# Computed Variants of a 69-Residue Minibinder Against a Nuclear Transport Factor 2 Family Protein

## Sequences and site

The target was a nuclear transport factor 2 family protein from Actinomycetes; the chain shown may be one domain of it.

Target sequence: MTDHEEICRSWARAWEIASPADFAAQYAEDGIYVDHAFRRAKSARDAIEEHSVIWHKAISNFRIDPREIQPLEDGAFMTFIGRGTFTRDLPIMKATSADIVFHGAVRITIDAAGKIKKTEEYYSTTFAQTGGQESYDLIKAGQA

Starting minibinder sequence: MKRFFLIDLSDDDVKIKELSEDEFWDLVNEYKKEGLAYYDDSGGFDLLLIQLDENGEISYLVRVKDKRR

Backbone model:
């Protein structure tokens, strides 16, 4: 069985080298993908696969370079640098034809079978203006 | 138990630092006092301050935007 760090590194690598179907297959069947920068949440493998197709059509040569991985009991936080070229429009954002570099963090939750239950990505879209907004559950403030 | 983290997105090291509860709330309150902290912004930020509850769920999160960006 691979440990949480190996699963995180594979998730990052899959953005570059896996087909959209293989990227989505890393998730549990009812897995959840959340991109807080674009305010998108995708539930189930089919929706996650579709998101990967859309992203790769727009962002050429996209890749995630892991920086630090902080283990947690049920997965990890991982920080990363994302890179690529914004060559075709996203549904809500016009392509710039420019290279992009951004720093990000992802919370990766892993189930007992070693499948990803949930990823939550946090990064800035200052490389391009963010577009529309969808309703999704935002994190409620917790108190000590 | 609850856990608290600072994630620094401002340079290429992209560091994660675990904080004590007191350190976390001191930083959160300091940035809020300065008008630099918010929980929802897709326009840009340099730091994340994150609390995990006892179940490992994110139960508090603020983003901090550095004026240099």
């Amino acid at each position: 069985m691979t440990d949480h760090e190996e699963i995180c590194r594979s998730w990052a690598r899959a953005w570059e080298i896996a087909s959209p179907a293989d990227f989505a297959a890393q998730y549990a069947e009812d897995g959840i993908y959340v991109d807080h920068a674009f305010r998108r949440a995708k539930s189930a493998r089919d929706a996650i696969e579709e998101h990967s197709v859309i992203w790769h059509k727009a962002i050429s040569n996209f890749r995630i370079d892991p920086r630090e991985i902080q283990p947690l009991e049920d997965g990890a936080f991982m920080t990363f640098i994302g890179r690529g070229t914004f060559t075709r429009d996203l549904p809500i954002m016009k392509a710039t034809s420019a290279d992009i570099v951004f720093h990000g963090a992802v919370r990766i939750t892993i189930d007992a079978a070693g499948k990803i239950k949930k990823t939550e990505e946090y990064y800035s879209t200052t490389f391009a203006q963010t577009g529309g907004q969808e309703s999704y559950d935002l994190i409620k403030a917790g108190q000590a | 138990m609850k856990r608290f983290f600072l994630i620094d997105l401002s340079d290429d090291d992209v560091k994660i630092k675990e904080l004590s509860e007191d350190e976390f709330w001191d930083l959160v309150n300091e940035y809020k006092k300065e008008g630099l902290a918010y929980y929802d912004d897709s326009g840009g930020f340099d730091l994340l301050l994150i609390q995990l509850d006892e179940n490992g769920e994110i139960s508090y999160l603020v983003r901090v935007k550095d004026k240099r960006r």

Nothing here was tested at the bench: the structures and the effects on binding alike came from computation.

The site lay mostly on strands of the target, with loops at its edges. It mixed greasy and aromatic side chains (Leu72, Phe77, Ile81, Tyr122) with polar and charged ones (Arg39, Arg67, Glu68, Thr79, His103, Arg107, Glu120). The starting binder met it with its strands and the loops between them. Below, each mutant is compared with the parent, meaning the best design up to that point.

## The loops at Ser10 and Ser42

The first mutant combined S10L and S42Y. Both serines sat in binder loops at the rim, where Ser10 grazed the target's His103 and Ser42 grazed its Thr125. The S10L and S42Y variant, set against the parent, was predicted to be a weaker binder of the target, and the parent was kept. Leu10 still only grazed His103, while Tyr42 found no steady partner. The contacts do not account for the size of the drop, nor do they separate the two replacements.

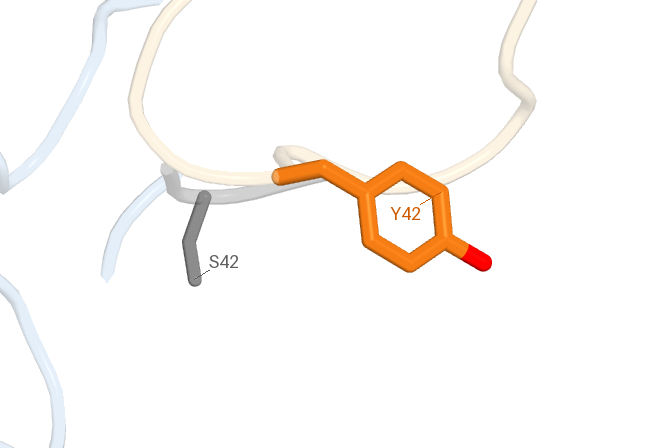
Close-up of S42Y, with the old binder laid onto the new pose, the old side chain in gray and the new one in orange; no target residue, which would be blue, is close enough to be drawn. Here and below, any dashes link polar atoms that lie close in one sampled model; only those that persist from model to model count as bonds in the text.

The next mutant carried Y38F and S42F. Tyr38, a loop residue, had no steady contact with the target, and Ser42 had only its light touch on Thr125. In the presence of Y38F and S42F, predicted binding to the target appeared unaffected, and the parent stayed in place. Neither phenylalanine gained a steady contact, and the binder's Ile58 lost its hold on the target's Tyr122. With so little contact at either position before or after, a small effect is unsurprising.

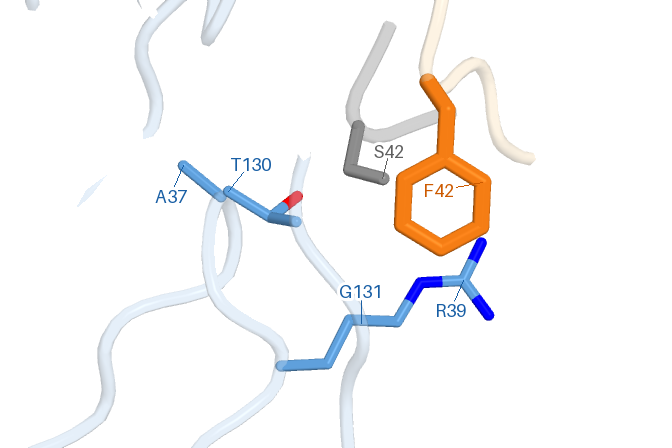
Close-up of S42F with target residues Ala37, Arg39, Thr130 and Gly131.

## The first strand, Leu52 and the strand 4 edge

The following mutant paired R3W with L52F. Arg3, on the binder's first strand, brushed the target's Gln70, Pro71 and Leu72; Leu52, on the third, lay against Leu72 and Phe77. The R3W and L52F variant was thought to leave this binder far less able to bind the target, and it was dropped. The model shifted the whole pose. Trp3 settled on Leu72 and Phe52 on Phe77 and Arg107, but the binder's Lys15 lost its salt bridge with the target's Glu68, and Phe45 moved from Tyr122 to Ser124. Two bulky aromatic rings may have been too large for the original fit, though their shares cannot be separated.

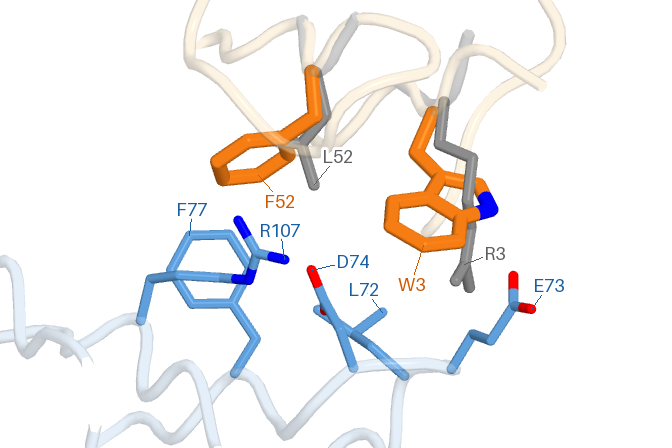
Close-up of L52F and R3W, with the old binder laid onto the new pose, and target residues Leu72, Glu73, Asp74, Phe77 and Arg107.

E21I and Y60W came next. Glu21, on the binder's helix, did not contact the target, while Tyr60, on its fourth strand, rested on the target's Gly142. As long as E21I and Y60W were included, the binder was expected to track the parent closely, so the parent was retained. Trp60 gave up the Gly142 contact without a steady replacement, and Phe45 lost Tyr122 while the binder's Asp41 reached Ser124. The Gly142 contact therefore seems dispensable, unless Ile21 offset its loss.

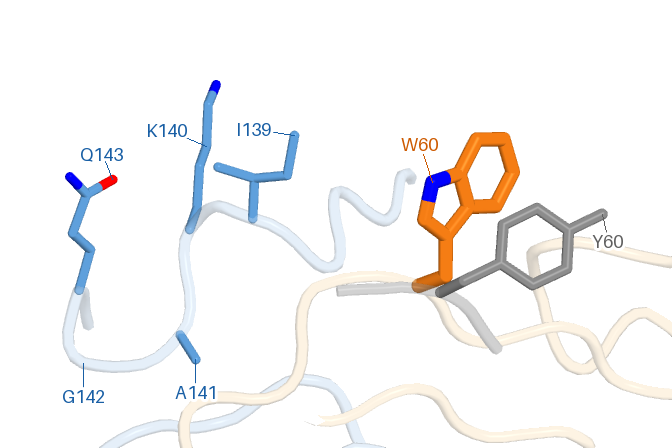
Close-up of Y60W with target residues Ile139, Lys140, Ala141, Gly142 and Gln143.

Another mutant joined K2A and G56D. Lys2, near the start of the binder, had no steady contact; Gly56, in a loop, made a backbone hydrogen bond to the target's Arg107. If this binder was edited by K2A and G56D, it was predicted to bind the target less strongly, and the parent was unchanged. The backbone bond to Arg107 survived, and the Asp56 side chain hydrogen-bonded to the backbone of the target's Glu73. That same side chain, however, sat close to the acidic groups of Glu73 and Asp74, where repulsion between like charges probably counted against it.

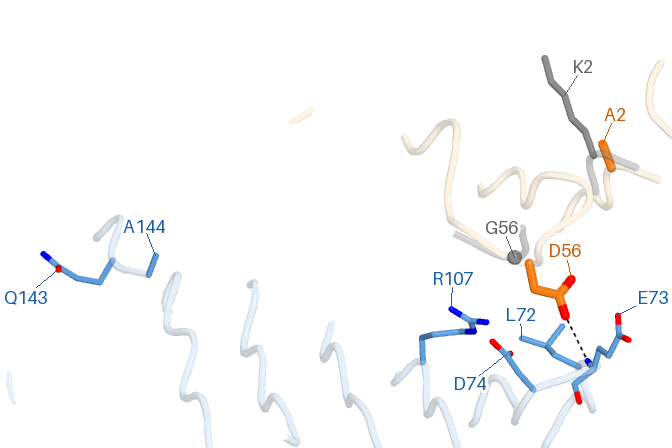
Close-up of G56D and K2A with target residues Leu72, Glu73, Asp74, Arg107, Gln143 and Ala144.

D40H and I58K were then combined. The binder's Asp40 formed a salt bridge with the target's Arg39, and its Ile58 covered part of Tyr122. The D40H and I58K variant, set against the parent, was predicted to be a much weaker binder of the target, and it was not carried forward. Neither His40 nor Lys58 held a steady contact. The pose moved, and a new salt bridge from the binder's Glu57 to Arg107 did not make up the difference. One likely cost was the loss of both an acid paired with Arg39 and a greasy side chain against Tyr122.

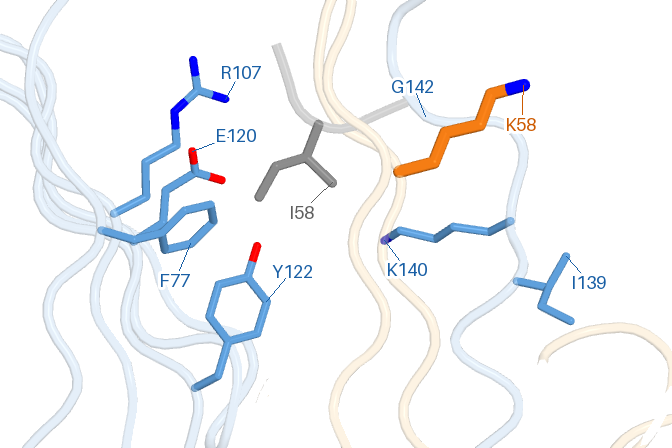
Close-up of I58K with target residues Phe77, Arg107, Glu120, Tyr122, Ile139, Lys140 and Gly142.

## The aromatic contacts at Phe77 and Tyr122

The next mutant held F45A and S59N. Phe45, in a binder loop, lay against the target's Tyr122 and Tyr123; Ser59, on the fourth strand, skimmed Ala141 and Gly142. In the presence of F45A and S59N, binding to the target appeared diminished in the prediction, and the parent remained. Ala45 kept only a faint touch on Tyr123 and Ser124, and Asn59 had no steady contact. The plainest inference is that alanine was too small to replace the phenylalanine ring beside the tyrosines.

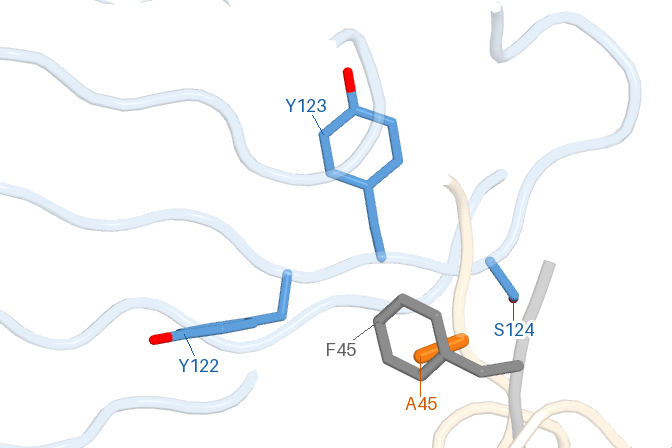
Close-up of F45A with target residues Tyr122, Tyr123 and Ser124.

F5L and Q51M followed. Phe5, on the binder's first strand, covered the target's Gln70, Leu72 and Phe77, whereas Gln51 touched nothing steadily. The F5L and Q51M variant was thought to leave this binder less able to bind the target, so the parent stood. Leu5 kept only Phe77, and Met51 remained without a partner. Nearby, Leu52 came off Phe77 and the Lys15 salt bridge was lost. Leucine offers less surface than phenylalanine and no aromatic ring, which probably weakened this greasy patch.

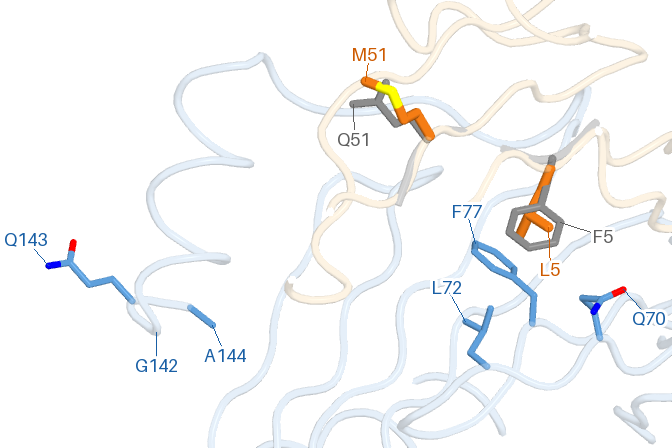
Close-up of F5L and Q51M with target residues Gln70, Leu72, Phe77, Gly142, Gln143 and Ala144.

I58V and L61V were introduced together. Ile58 and Leu61, in a loop and on the fourth strand of the binder, both lay on the target's Tyr122. As long as I58V and L61V were included, the binder was expected to outbind the parent, and this mutant became the new parent. Val61 kept Tyr122, while Val58 turned to Arg107. The pose shifted: Ile50 gained Tyr122, Leu52 exchanged Leu72 for Arg107, and Phe45 released Tyr122. The smaller valines may have let the neighboring strand settle closer, but the pair cannot be split.

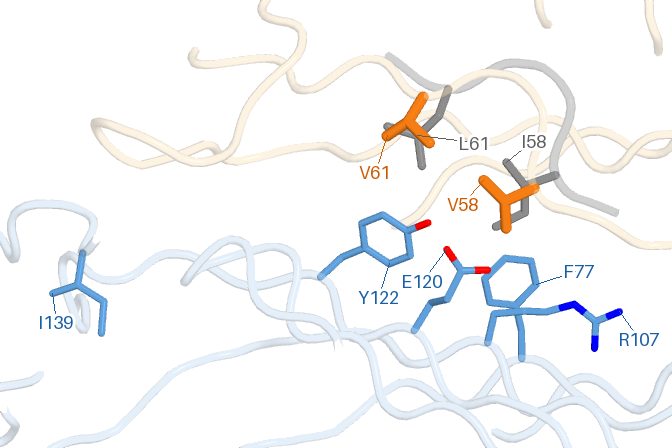
Close-up of I58V and L61V with target residues Phe77, Arg107, Glu120, Tyr122 and Ile139.

## The His103 side and the loop at Gly44

On the new parent, L9H was joined to L52Q. Leu9, in a binder loop, made a backbone hydrogen bond to the target's His103 and covered His103 and Gly104; Leu52 lay on Phe77 and Arg107. If this binder was edited by L9H and L52Q, it was predicted to bind the target much less strongly, and the parent was kept. The model could not place this mutant reliably, so its new contacts cannot be read. Exchanging two greasy side chains for polar ones at buried contacts is a reasonable, though unproven, explanation.

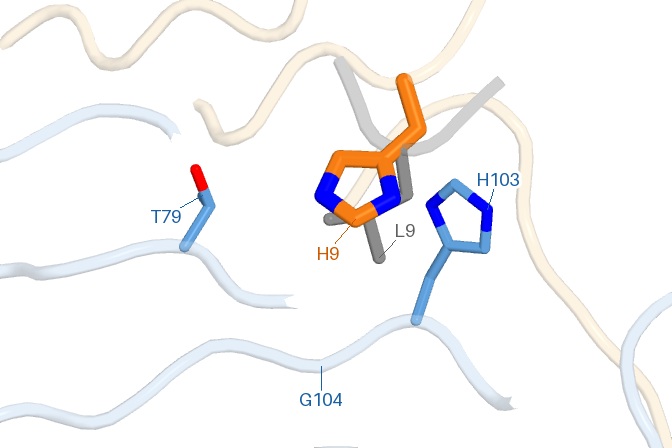
Close-up of L9H with target residues Thr79, His103 and Gly104.

G44D and K67R came next. Gly44, in a binder loop, lightly touched the target's Ser124 and Thr126; Lys67, near the binder's end, touched nothing steadily. The G44D and K67R variant, set against the parent, was predicted to be an equivalent binder of the target, and the parent did not change. Asp44 had the same light contacts, Arg67 of the binder had none, and the neighboring Gly43 gained a backbone hydrogen bond to Ser124. Both positions appear to lie at the margin of the interface.

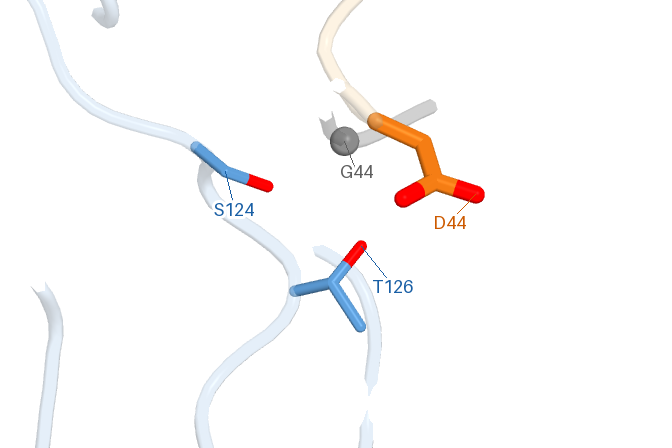
Close-up of G44D with target residues Ser124 and Thr126.

A further mutant paired R3F with L9F. Arg3 brushed the target's Gln70 and Leu72, and Leu9 held its contacts with His103 and Gly104. In the presence of R3F and L9F, predicted binding to the target appeared unaffected, and the parent was retained. Phe3 rested on Leu72, while Phe9 kept the backbone bond to His103 and spread onto Ala105 and Tyr122. A larger greasy side chain at position 9 seems to be tolerated, but the added contact brought no predicted gain.

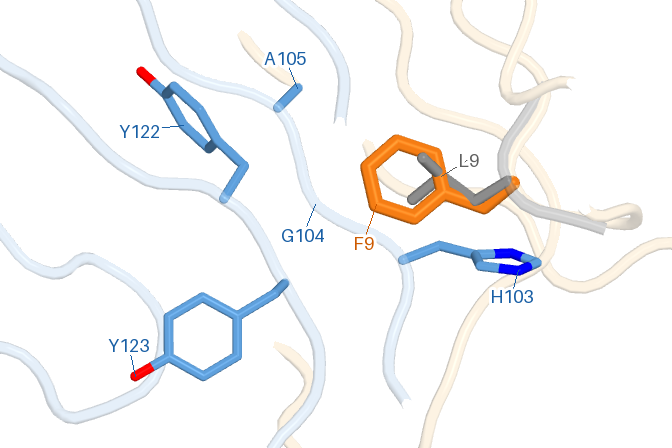
Close-up of L9F with target residues His103, Gly104, Ala105, Tyr122 and Tyr123.

V14F was then combined with L48Q. Val14, in a binder loop, touched the target's Arg67, Thr79 and His103 and made a backbone hydrogen bond to Thr79; Leu48, on the third strand, lay on Tyr122. The V14F and L48Q variant was thought to leave this binder less able to bind the target, and it was set aside. Phe14 kept those contacts and added Ile81, and Gln48 stayed on Tyr122. The pose shifted nonetheless. Phe14 offered its polar neighbors no side-chain hydrogen bond, and Gln48 was less greasy than leucine; either may have contributed.

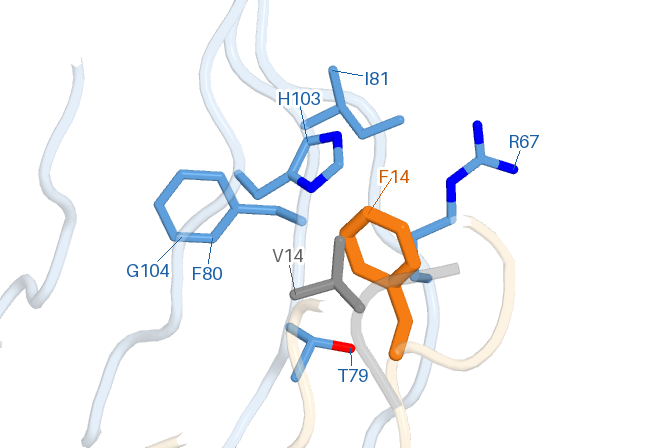
Close-up of V14F with target residues Arg67, Thr79, Phe80, Ile81, His103 and Gly104.

## The Gly56 turn and the strand facing Glu68

S42A and G56L were paired. Ser42 now skimmed the target's Leu138, and Gly56 kept its backbone bond to Arg107. As long as S42A and G56L were included, the binder was expected to underperform the parent, which was left as it was. Ala42 had no steady contact. Leu56 preserved the backbone bond but lay against Glu73 and Asp74, and Leu52 lost Arg107. A greasy side chain beside two acids is a poor chemical match, which may explain part of the loss.

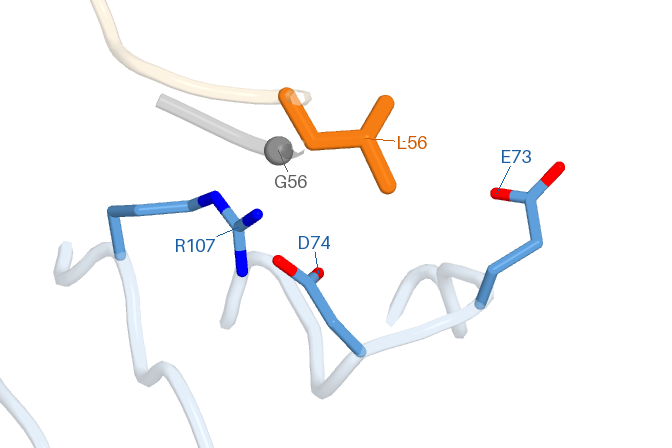
Close-up of G56L with target residues Glu73, Asp74 and Arg107.

L9M and I16Q came together. Leu9 had its usual place at His103 and Gly104. Ile16, on the binder's second strand, bonded through its backbone to the target's Glu68 and covered Glu68, Gln70, Phe77 and Thr79. If this binder was edited by L9M and I16Q, it was predicted to bind the target less strongly, so the parent remained. Met9 reproduced the contacts of leucine. Gln16 hydrogen-bonded to the backbone of Glu68 and Phe77 but kept side-chain packing only on Thr79. Lost greasy cover over Phe77 is the likelier cause, though Met9 cannot be excluded.

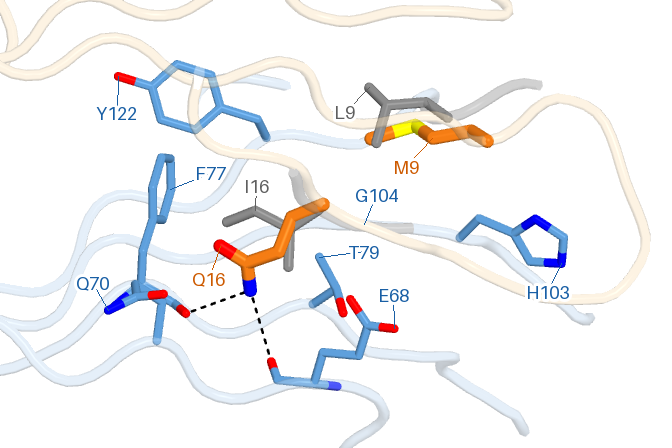
Close-up of I16Q and L9M with target residues Glu68, Gln70, Phe77, Thr79, His103, Gly104 and Tyr122.

The next mutant held D12A and D41E, both in binder loops. Asp12 bonded through its backbone to the target's Arg67, hydrogen-bonded to His103 and lay on Ile81; Asp41 contacted Ala37 and hydrogen-bonded to its backbone. The D12A and D41E variant, set against the parent, was predicted to be an equivalent binder of the target, and the parent stayed. Ala12 only grazed Arg67, whereas Glu41 reached His36 and formed a salt bridge with Arg39. The new charge pairing may have offset the contacts lost at position 12.

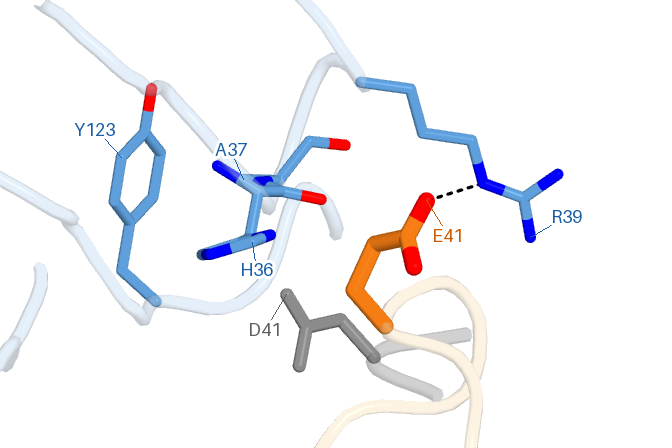
Close-up of D41E with target residues His36, Ala37, Arg39 and Tyr123.

V14Q was joined to D46N. Val14 had the contacts with Arg67, Thr79 and His103 described above, and Asp46, on the third strand, had no steady partner. In the presence of V14Q and D46N, predicted binding to the target appeared enhanced, and this mutant became the parent. Gln14 kept the same neighbors and added side-chain hydrogen bonds to Thr79, His103 and the backbone of Phe80. Asn46 still touched nothing. The gain came even though Lys15 lost its salt bridge with Glu68. A polar side chain among polar neighbors is the likely reason, although D46N was never separated from it.

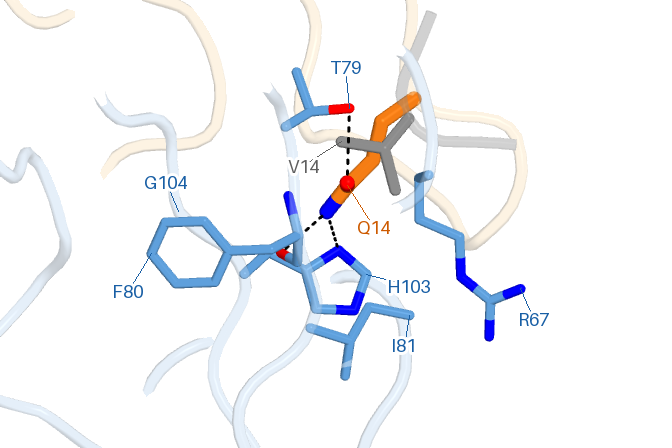
Close-up of V14Q with target residues Arg67, Thr79, Phe80, Ile81, His103 and Gly104.

## Positions 52 and 58 at Arg107

On that parent, L52I was combined with V58I. Leu52 lay on the target's Phe77 and Arg107, and Val58 on Arg107 and Glu120. The L52I and V58I variant was thought to leave this binder less able to bind the target, and the parent was kept. Ile52 held only Phe77, and Ile58 exchanged Glu120 for Tyr122. Farther off, the binder's Arg3 lost a salt bridge with Glu73, and Ile50 lost Tyr122. Even small changes of greasy shape appear to matter here, but the two replacements cannot be ranked.

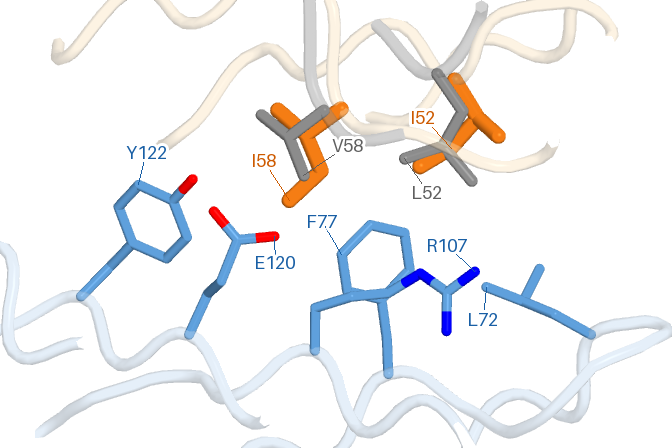
Close-up of V58I and L52I with target residues Leu72, Phe77, Arg107, Glu120 and Tyr122.

## The final design and what the site favored

The overall best design carried V14Q, D46N, I58V and L61V, and was predicted to bind better than the starting binder.

Final minibinder sequence: MKRFFLIDLSDDDQKIKELSEDEFWDLVNEYKKEGLAYYDDSGGFNLLLIQLDENGEVSYVVRVKDKRR

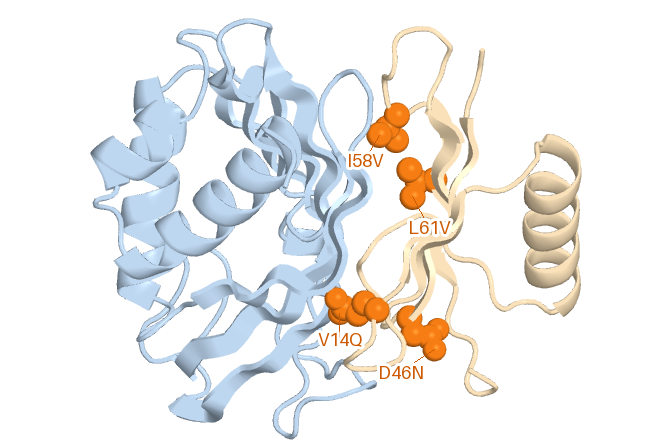
The whole final complex, with the target in pale blue, the binder in pale orange and the side chains that differ from the start as orange spheres.

The predictions favored a greasy center with polar contacts around it. Against Phe77 and its neighbors, they favored phenylalanine at position 5, isoleucine at 16 and leucine at 52. Every replacement tried at these positions accompanied a loss, though always with a partner. Around Tyr122, phenylalanine at 45 and leucine at 48 were the better-supported choices, with valines at 58 and 61. Lysine at 58 came with a large loss, shared with D40H.

Near His103, position 9 suited leucine and tolerated phenylalanine; histidine there came with a large loss, shared with L52Q. Position 14 favored glutamine, which could hydrogen-bond where valine's side chain could not. Phenylalanine there gave no such benefit.

At the charged edges, an acid at position 40 was favored opposite Arg39. Glycine was favored at 56, since both an acid and a greasy side chain there met Glu73 and Asp74 and accompanied losses. The salt bridge from Lys15 to Glu68 looked helpful but not essential, because the best design did without it.

For this target, the predictions advise keeping the greasy contacts over Phe77 and Tyr122 closely fitted and placing hydrogen-bonding side chains near Thr79 and His103. They advise against adding negative charge or grease beside Glu73 and Asp74. Because the replacements were made in pairs, these preferences remain inferences to be tested one position at a time.